# Reading a nanobody interface on a bacterial cysteine methyltransferase

The nanobody covered a patch of a bacterial cysteine methyltransferase where helices met loops, a surface mixing charged, polar and hydrophobic side chains. All structures and binding effects described here came from computation, not experiment.

Target sequence: MEDPREAVRAVAATIRPGQVMTYGEIAVETGLHPRQVGRHVAALEDIPWWRIVRADGTPATCHGGTAPSLLAQEHVPFRGRRVDLRALASTPDPGRSPGGTA

Starting nanobody: QVKLEESGGGLVQAGGSLRLSCAASGSPISTFNVGWFRQAPGKEREFVADIQRIRGYTYYADSVKGRFTIYRDNYKNTVYLQMNSLKPEDTAVYYCNAKLIRSLEHYWGQGTQVTVSS

Computed backbone of the complex, before any changes:
């Protein structure tokens, strides 16, 4: 069995500047409950914790509430005080088949 | 286990375009972070672009930004690399790579040759 903390580290390490993941997305990838993901993220200092947000786009509140500033520096789009997750997922998928009824 | 097959390479004049395909069999392509790498003779394999499983995020090497576009068609189980405004320095064997997000397992295709003449 892989160490759950190391599984969270591995998934979190894939998040690049200007991108985010939700705790729920990491939970699916690691097989952990989202609360467990949150605990491991809080314990890991060497991951991009500010790029991990709630399902509604709410940034992390740890580290003196600095996540919004870090995300803004990386040009992450916001809608109000929340990350605009729809805007981040807007990369086109032009390979969709035009004849797609089956 | 997944098997990857690249296609779409060839000879093209500078300024031209090619579209590479990475067709997966054995597993859905959508379960992987999928990328393109290239290797010119005598050089190390270098990153070109990738598309992530989660949210479909894309990322490009600086040398190809604005000229290349990576995208995924889950119905065809294929990731594409559209290469426009090709330059002689883009000449290389292009390899598709699929990596499971949680592990160190990754799979490579056989490669497809791209040759850009001046």
């Amino acid at each position: 069995m892989e160490d759950p903390r190391e599984a969270v580290r591995a998934v979190a390490a894939t998040i690049r500047p200007g991108q985010v993941m939700t705790y729920g997305e990491i939970a699916v990838e690691t097989g952990l409950h989202p609360r467990q993901v949150g605990r491991h993220v809080a314990a890991l200092e060497d991951i991009p914790w500010w790029r991990i947000v709630r399902a509604d786009g709410t940034p992390a509140t740890c580290h003196g509430g600095t996540a919004p500033s870090l995300l803004a520096q990386e040009h992450v789009p916001f809608r109000g005080r929340r990350v605009d997750l729809r805007a981040l997922a807007s990369t086109p998928d032009p390979g969709r088949s035009p004849g797609g009824t089956a | 286990q997944v098997k990857l097959e690249e296609s779409g390479g060839g000879l093209v004049q500078a300024g031209g375009s090619l579209r590479l395909s990475c067709a997966a069999s054995g597993s859905p392509i959508s379960t992987f972070n999928v990328g393109w790498f290239r290797q010119a003779p005598g050089k190390e394999r270098e990153f070109v672009a990738d598309i992530q499983r989660i949210r479909g995020y894309t990322y490009y090497a600086d040398s190809v930004k604005g000229r290349f576009t990576i995208y995924r068609d889950n119905y065809k189980n294929t990731v594409y690399l559209q290469m426009n405004s090709l330059k002689p320095e883009d000449t290389a064997v292009y390899y598709c790579n699929a990596k499971l997000i949680r592990s160190l397992e990754h799979y490579w295709g056989q490669g497809t040759q791209v040759t850009v003449s001046s």

Residues are numbered sequentially along each chain, not by an antibody scheme. Every swap was made in the binder, and each design was compared with the reference, the best design up to that point.

## 1. D50E and Y57T

Swapping in D50E and Y57T was predicted to leave a far weaker binder. In CDR2, D50 had formed a salt bridge with target R16, while Y57 had rested against target Q19, V20 and L88 and hydrogen-bonded to the V20 backbone. No reliable pose emerged, so either the longer acid or the missing ring could have been responsible.

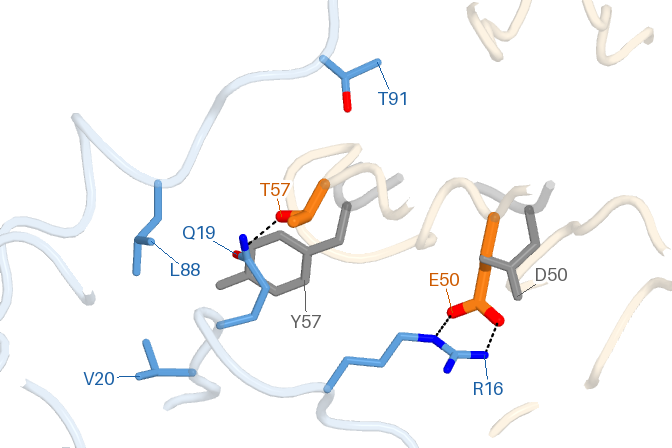
Binder swaps D50E and Y57T near target R16, Q19, V20 and L88, with old side chains gray, new ones orange and target residues blue. Only one of the repeated predictions is pictured each time, with dashes for its possible hydrogen bonds; the text counts only contacts that most of the models share.

## 2. D50N and I101V

The computed verdict on D50N with I101V was strongly destabilizing for binding. Asparagine removed the charge facing target R16, and valine shortened a CDR3 side chain that had leaned on target E29. The binder could not be placed with confidence, and the two effects could not be separated.

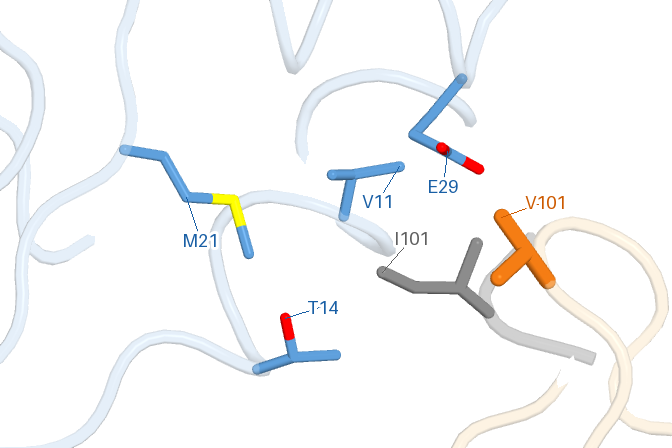
Binder swap I101V, overlaid on the earlier pose, near target V11, T14 and E29.

## 3. R53K and Y59W

Predictions placed R53K with Y59W above the reference. In CDR2, lysine preserved the packing and salt bridge with target E29, and tryptophan lay against target R16 as tyrosine had. Binder R102 also gained contact with target V11. The broader ring may have covered the arginine better, but neither swap was tested alone. Both were carried forward.

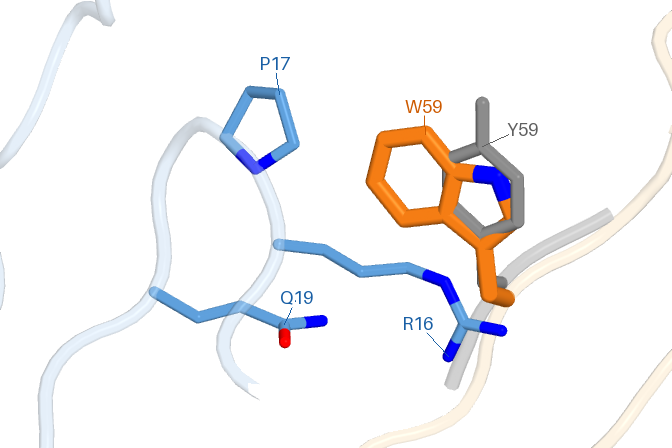
Binder swap Y59W beside target R16, P17 and Q19.

## 4. D50Q and R102S

The binder bearing D50Q and R102S was predicted to stick far worse than the reference. Glutamine made no lasting contact in place of the salt bridge to target R16. In CDR3, serine kept R102's hydrogen bond to the target E29 backbone but lost its salt bridge with E2 and packing on A7 and V11. The pose shifted, and either swap could have contributed.

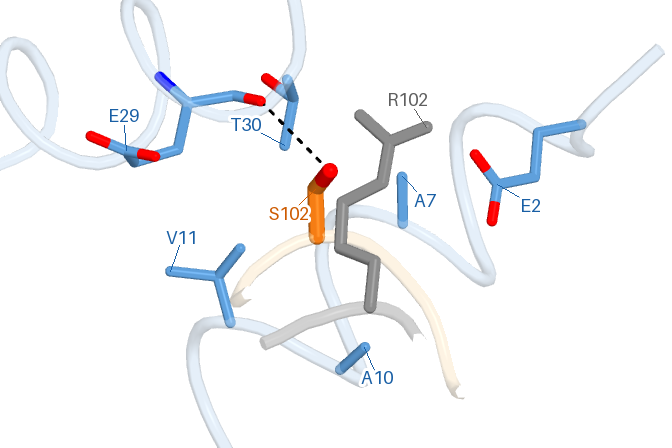
Binder swap R102S near target E2, A7, V11 and E29.

## 5. D50I and Y57E

Introducing D50I and Y57E weakened predicted binding sharply, leaving no trustworthy pose. Isoleucine offered no charge to pair with target R16, and glutamate put an acid where a ring had covered target Q19 and V20. Both changes plausibly suited the surface poorly.

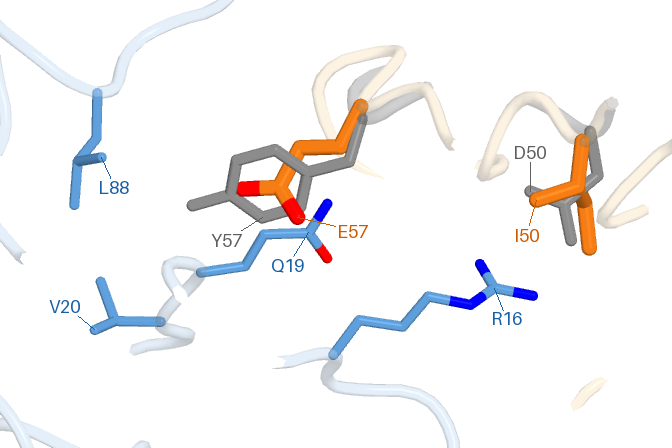
Binder swaps D50I and Y57E, overlaid on the earlier pose, near target R16, Q19 and V20.

## 6. K53G

K53G alone was computed to be strongly destabilizing for binding. Glycine gave up both the packing and the salt bridge with target E29. As the pose moved, binder I54 lost target M21 and binder R102 lost target E2, and new contacts elsewhere did not compensate. The long, basic side chain probably helped hold CDR2 in position.

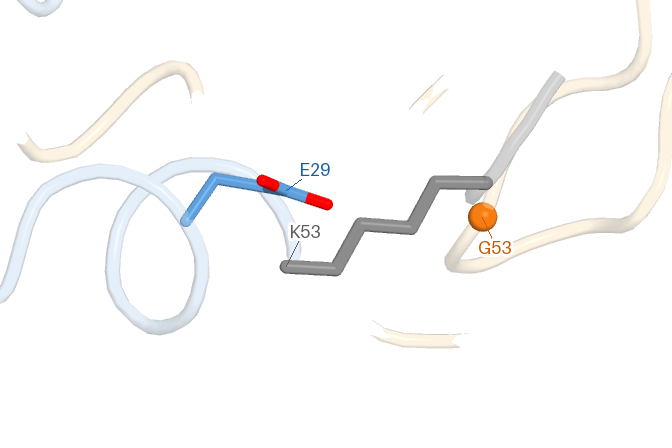
Binder swap K53G opposite target E29.

## 7. I54F and R55G

The model put I54F with R55G far below the reference and found no dependable pose. In CDR2, I54 had nestled among target M21, E25 and E29, while R55 had packed and formed a salt bridge with E25. Crowding by the ring, loss of the charge, or both could have explained the result.

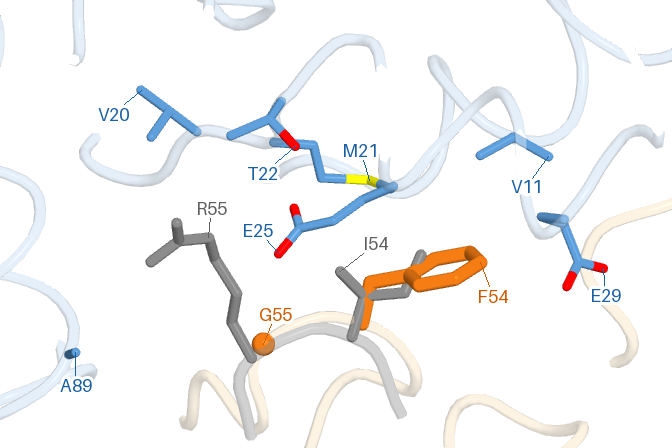
Binder swaps I54F and R55G, overlaid on the earlier pose, near target M21, E25 and E29.

## 8. T58N

With T58N, the binder was expected to stick about as well as the reference. Both residues only grazed target Q19, which suggested that this CDR2 side chain mattered little. The pose shifted and binder R55 gained a hydrogen bond to the target L85 backbone, but the swap was not kept.

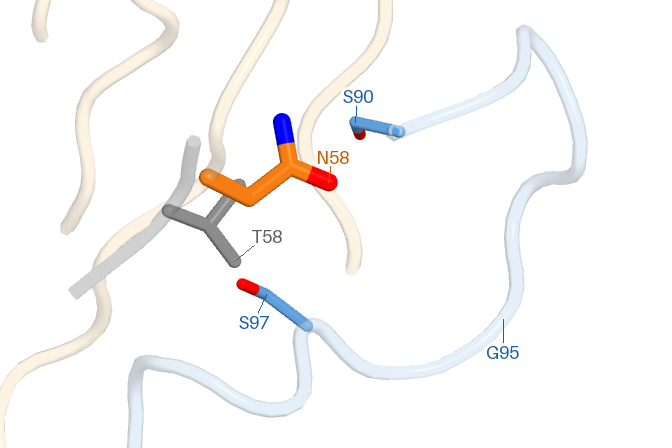
Binder swap T58N near target S90, G95 and S97.

## 9. R102T and S103R

Swapping in R102T and S103R gave a stronger predicted binder. Threonine gave up the salt bridge to target E2, the V11 contact and the hydrogen bond to the E29 backbone, instead fitting against A7, E29 and T30. R103 brushed target M1, where serine had made no lasting contact, and binder Y57 gained target A89.

The E2 salt bridge was evidently dispensable here, although neither CDR3 swap could be credited alone. Both entered the reference.

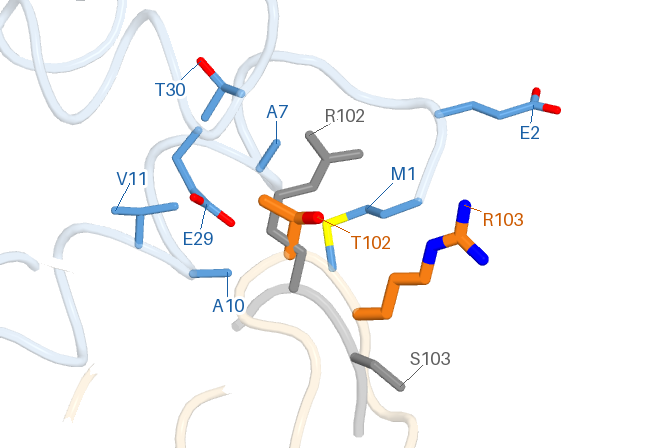
Binder swaps R102T and S103R near target M1, E2, A7, E29 and T30.

## 10. R55N and G56L

R55N with G56L was computed to destabilize binding severely, and no convincing pose remained. R55 had paired with target E25, and its backbone had hydrogen-bonded to that of target S90. Asparagine lacked its reach and charge. Leucine added bulk where G56 had skimmed target T91, and may also have strained CDR2.

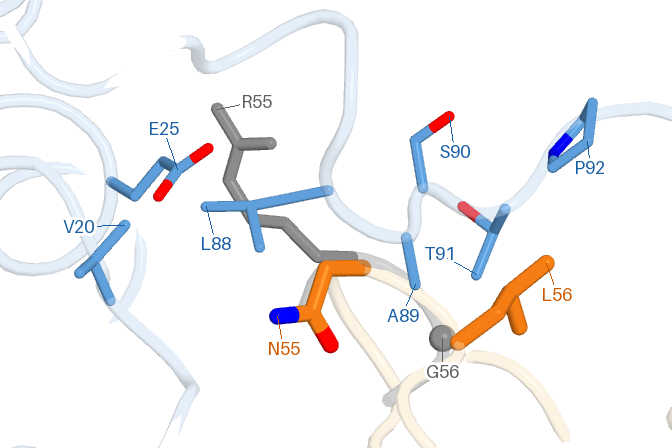
Binder swaps R55N and G56L, overlaid on the earlier pose, near target E25, S90 and T91.

## 11. I54A

Predictions placed I54A well below the reference. Alanine still touched target M21 but no longer reached E25 or E29. The pose shifted, and binder Q52 lost its hydrogen bond to the target T14 backbone. Isoleucine had probably filled the space between the methionine and the nonpolar stems of the glutamates.

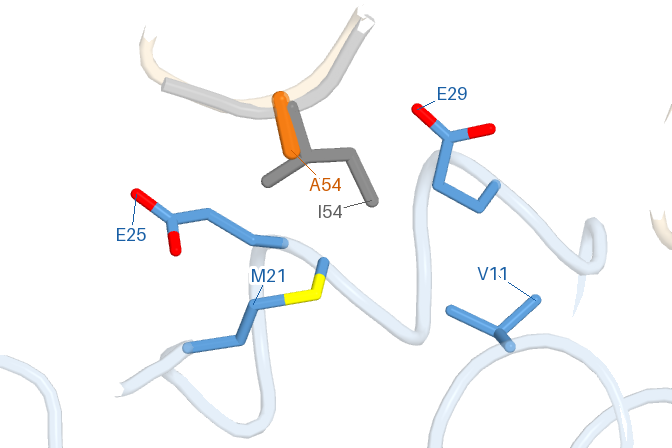
Binder swap I54A among target M21, E25 and E29.

## 12. I54W

The binder bearing I54W was predicted to stick far worse than the reference. Tryptophan kept isoleucine's partners, added target V28 and hydrogen-bonded to E29. However, the pose moved, and binder R55 lost its packing on target E25, as did binder T102 on A7. Together with the alanine result, this suggested a site that required a particular size.

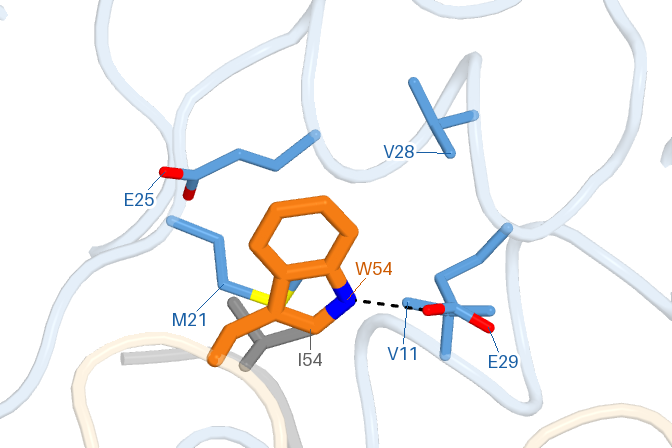
Binder swap I54W among target M21, E25, V28 and E29.

## 13. Q52N

Swapping in Q52N strengthened predicted binding. In CDR2, glutamine had packed on target T14 and hydrogen-bonded to its backbone. Asparagine instead hydrogen-bonded to the T14 side chain, while the pose shifted and binder Y57 left target A89. The shorter amide may have fitted the gap more comfortably. This design became the reference.

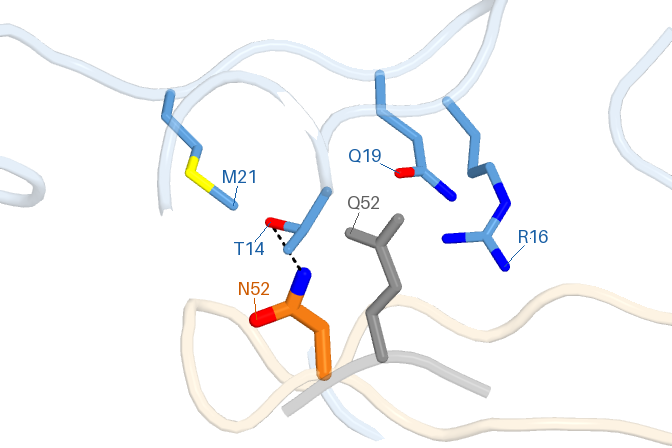
Binder swap Q52N near target T14, R16, Q19 and M21.

## 14. R55T and R103N

The computed verdict on R55T with R103N was a large loss of binding, with no credible pose. R55 had formed a salt bridge with target E25, packed on E25 and L85, and hydrogen-bonded to the L85 backbone. R103 had only grazed target E2, making the short, neutral threonine the likelier cause.

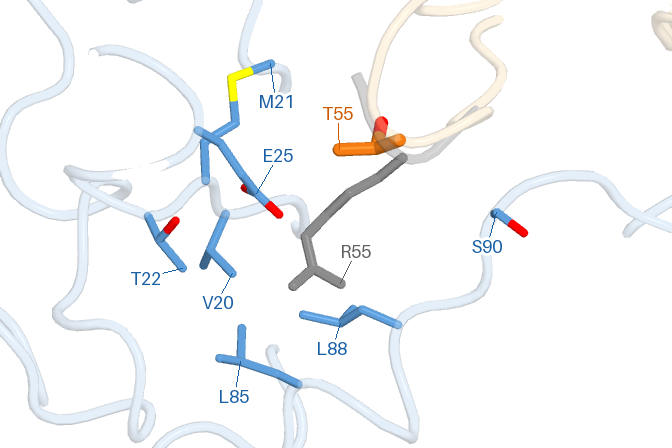
Binder swap R55T, overlaid on the earlier pose, near target E25, L85 and L88.

## 15. N33Y and T58I

The model put N33Y with T58I roughly level with the reference. In CDR1, N33 had scarcely met target T14, whereas tyrosine packed on T14 and E29 and hydrogen-bonded to E29. I58 retained a backbone hydrogen bond to target Q19. The pose shifted, and the contacts did not explain why no gain followed. Neither swap was kept.

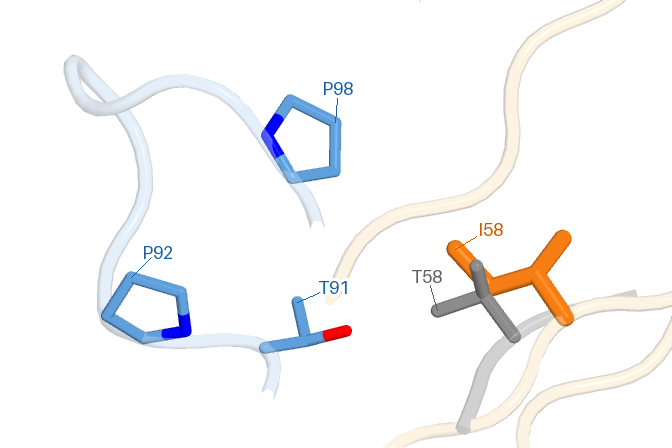
Binder swap T58I near target T91, P92 and P98.

## 16. D50P and I101T

With D50P and I101T, the binder was expected to stick far worse than the reference and had no reliable pose. Proline removed the acid facing target R16 and could have distorted the backbone. Threonine put a smaller, polar group where I101 had by then settled against target V11 and T14. Their separate effects remained unknown.

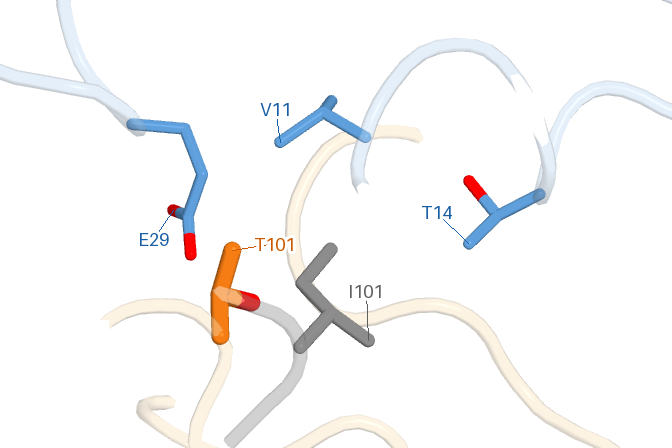
Binder swap I101T, overlaid on the earlier pose, near target V11, T14 and E29.

## What the target favored

The best design carried Q52N, R53K, Y59W, R102T and S103R. It had a confidently modelled interface and was predicted to bind far better than the start.

Final nanobody: QVKLEESGGGLVQAGGSLRLSCAASGSPISTFNVGWFRQAPGKEREFVADINKIRGYTWYADSVKGRFTIYRDNYKNTVYLQMNSLKPEDTAVYYCNAKLITRLEHYWGQGTQVTVSS

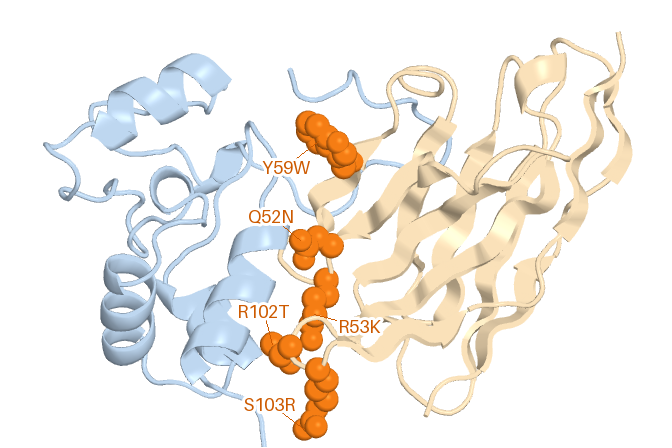
The final complex, with the target pale blue, the binder pale orange and side chains that differ from the start as orange spheres.

The predictions favored an interface carried by CDR2, with complementary charges: binder D50 against target R16, K53 against E29, and R55 against E25. Only position 53 was tested alone, but every design that replaced D50 or R55 fared far worse. Beside these charges, the model preferred a medium-sized hydrophobic residue, isoleucine, at binder position 54 and a short amide, asparagine, at 52.

With less certainty, the predictions favored aromatic rings at binder positions 57 and 59, covering target Q19, V20 and L88, and R16 and P17, respectively. In CDR3, they supported I101 against target V11 and T14, and T102 against A7 when paired with R103. Binder positions 33 and 58 appeared tolerant. The changes to avoid were removing the CDR2 charges and making position 54 much smaller or larger, even when the extra bulk added contacts.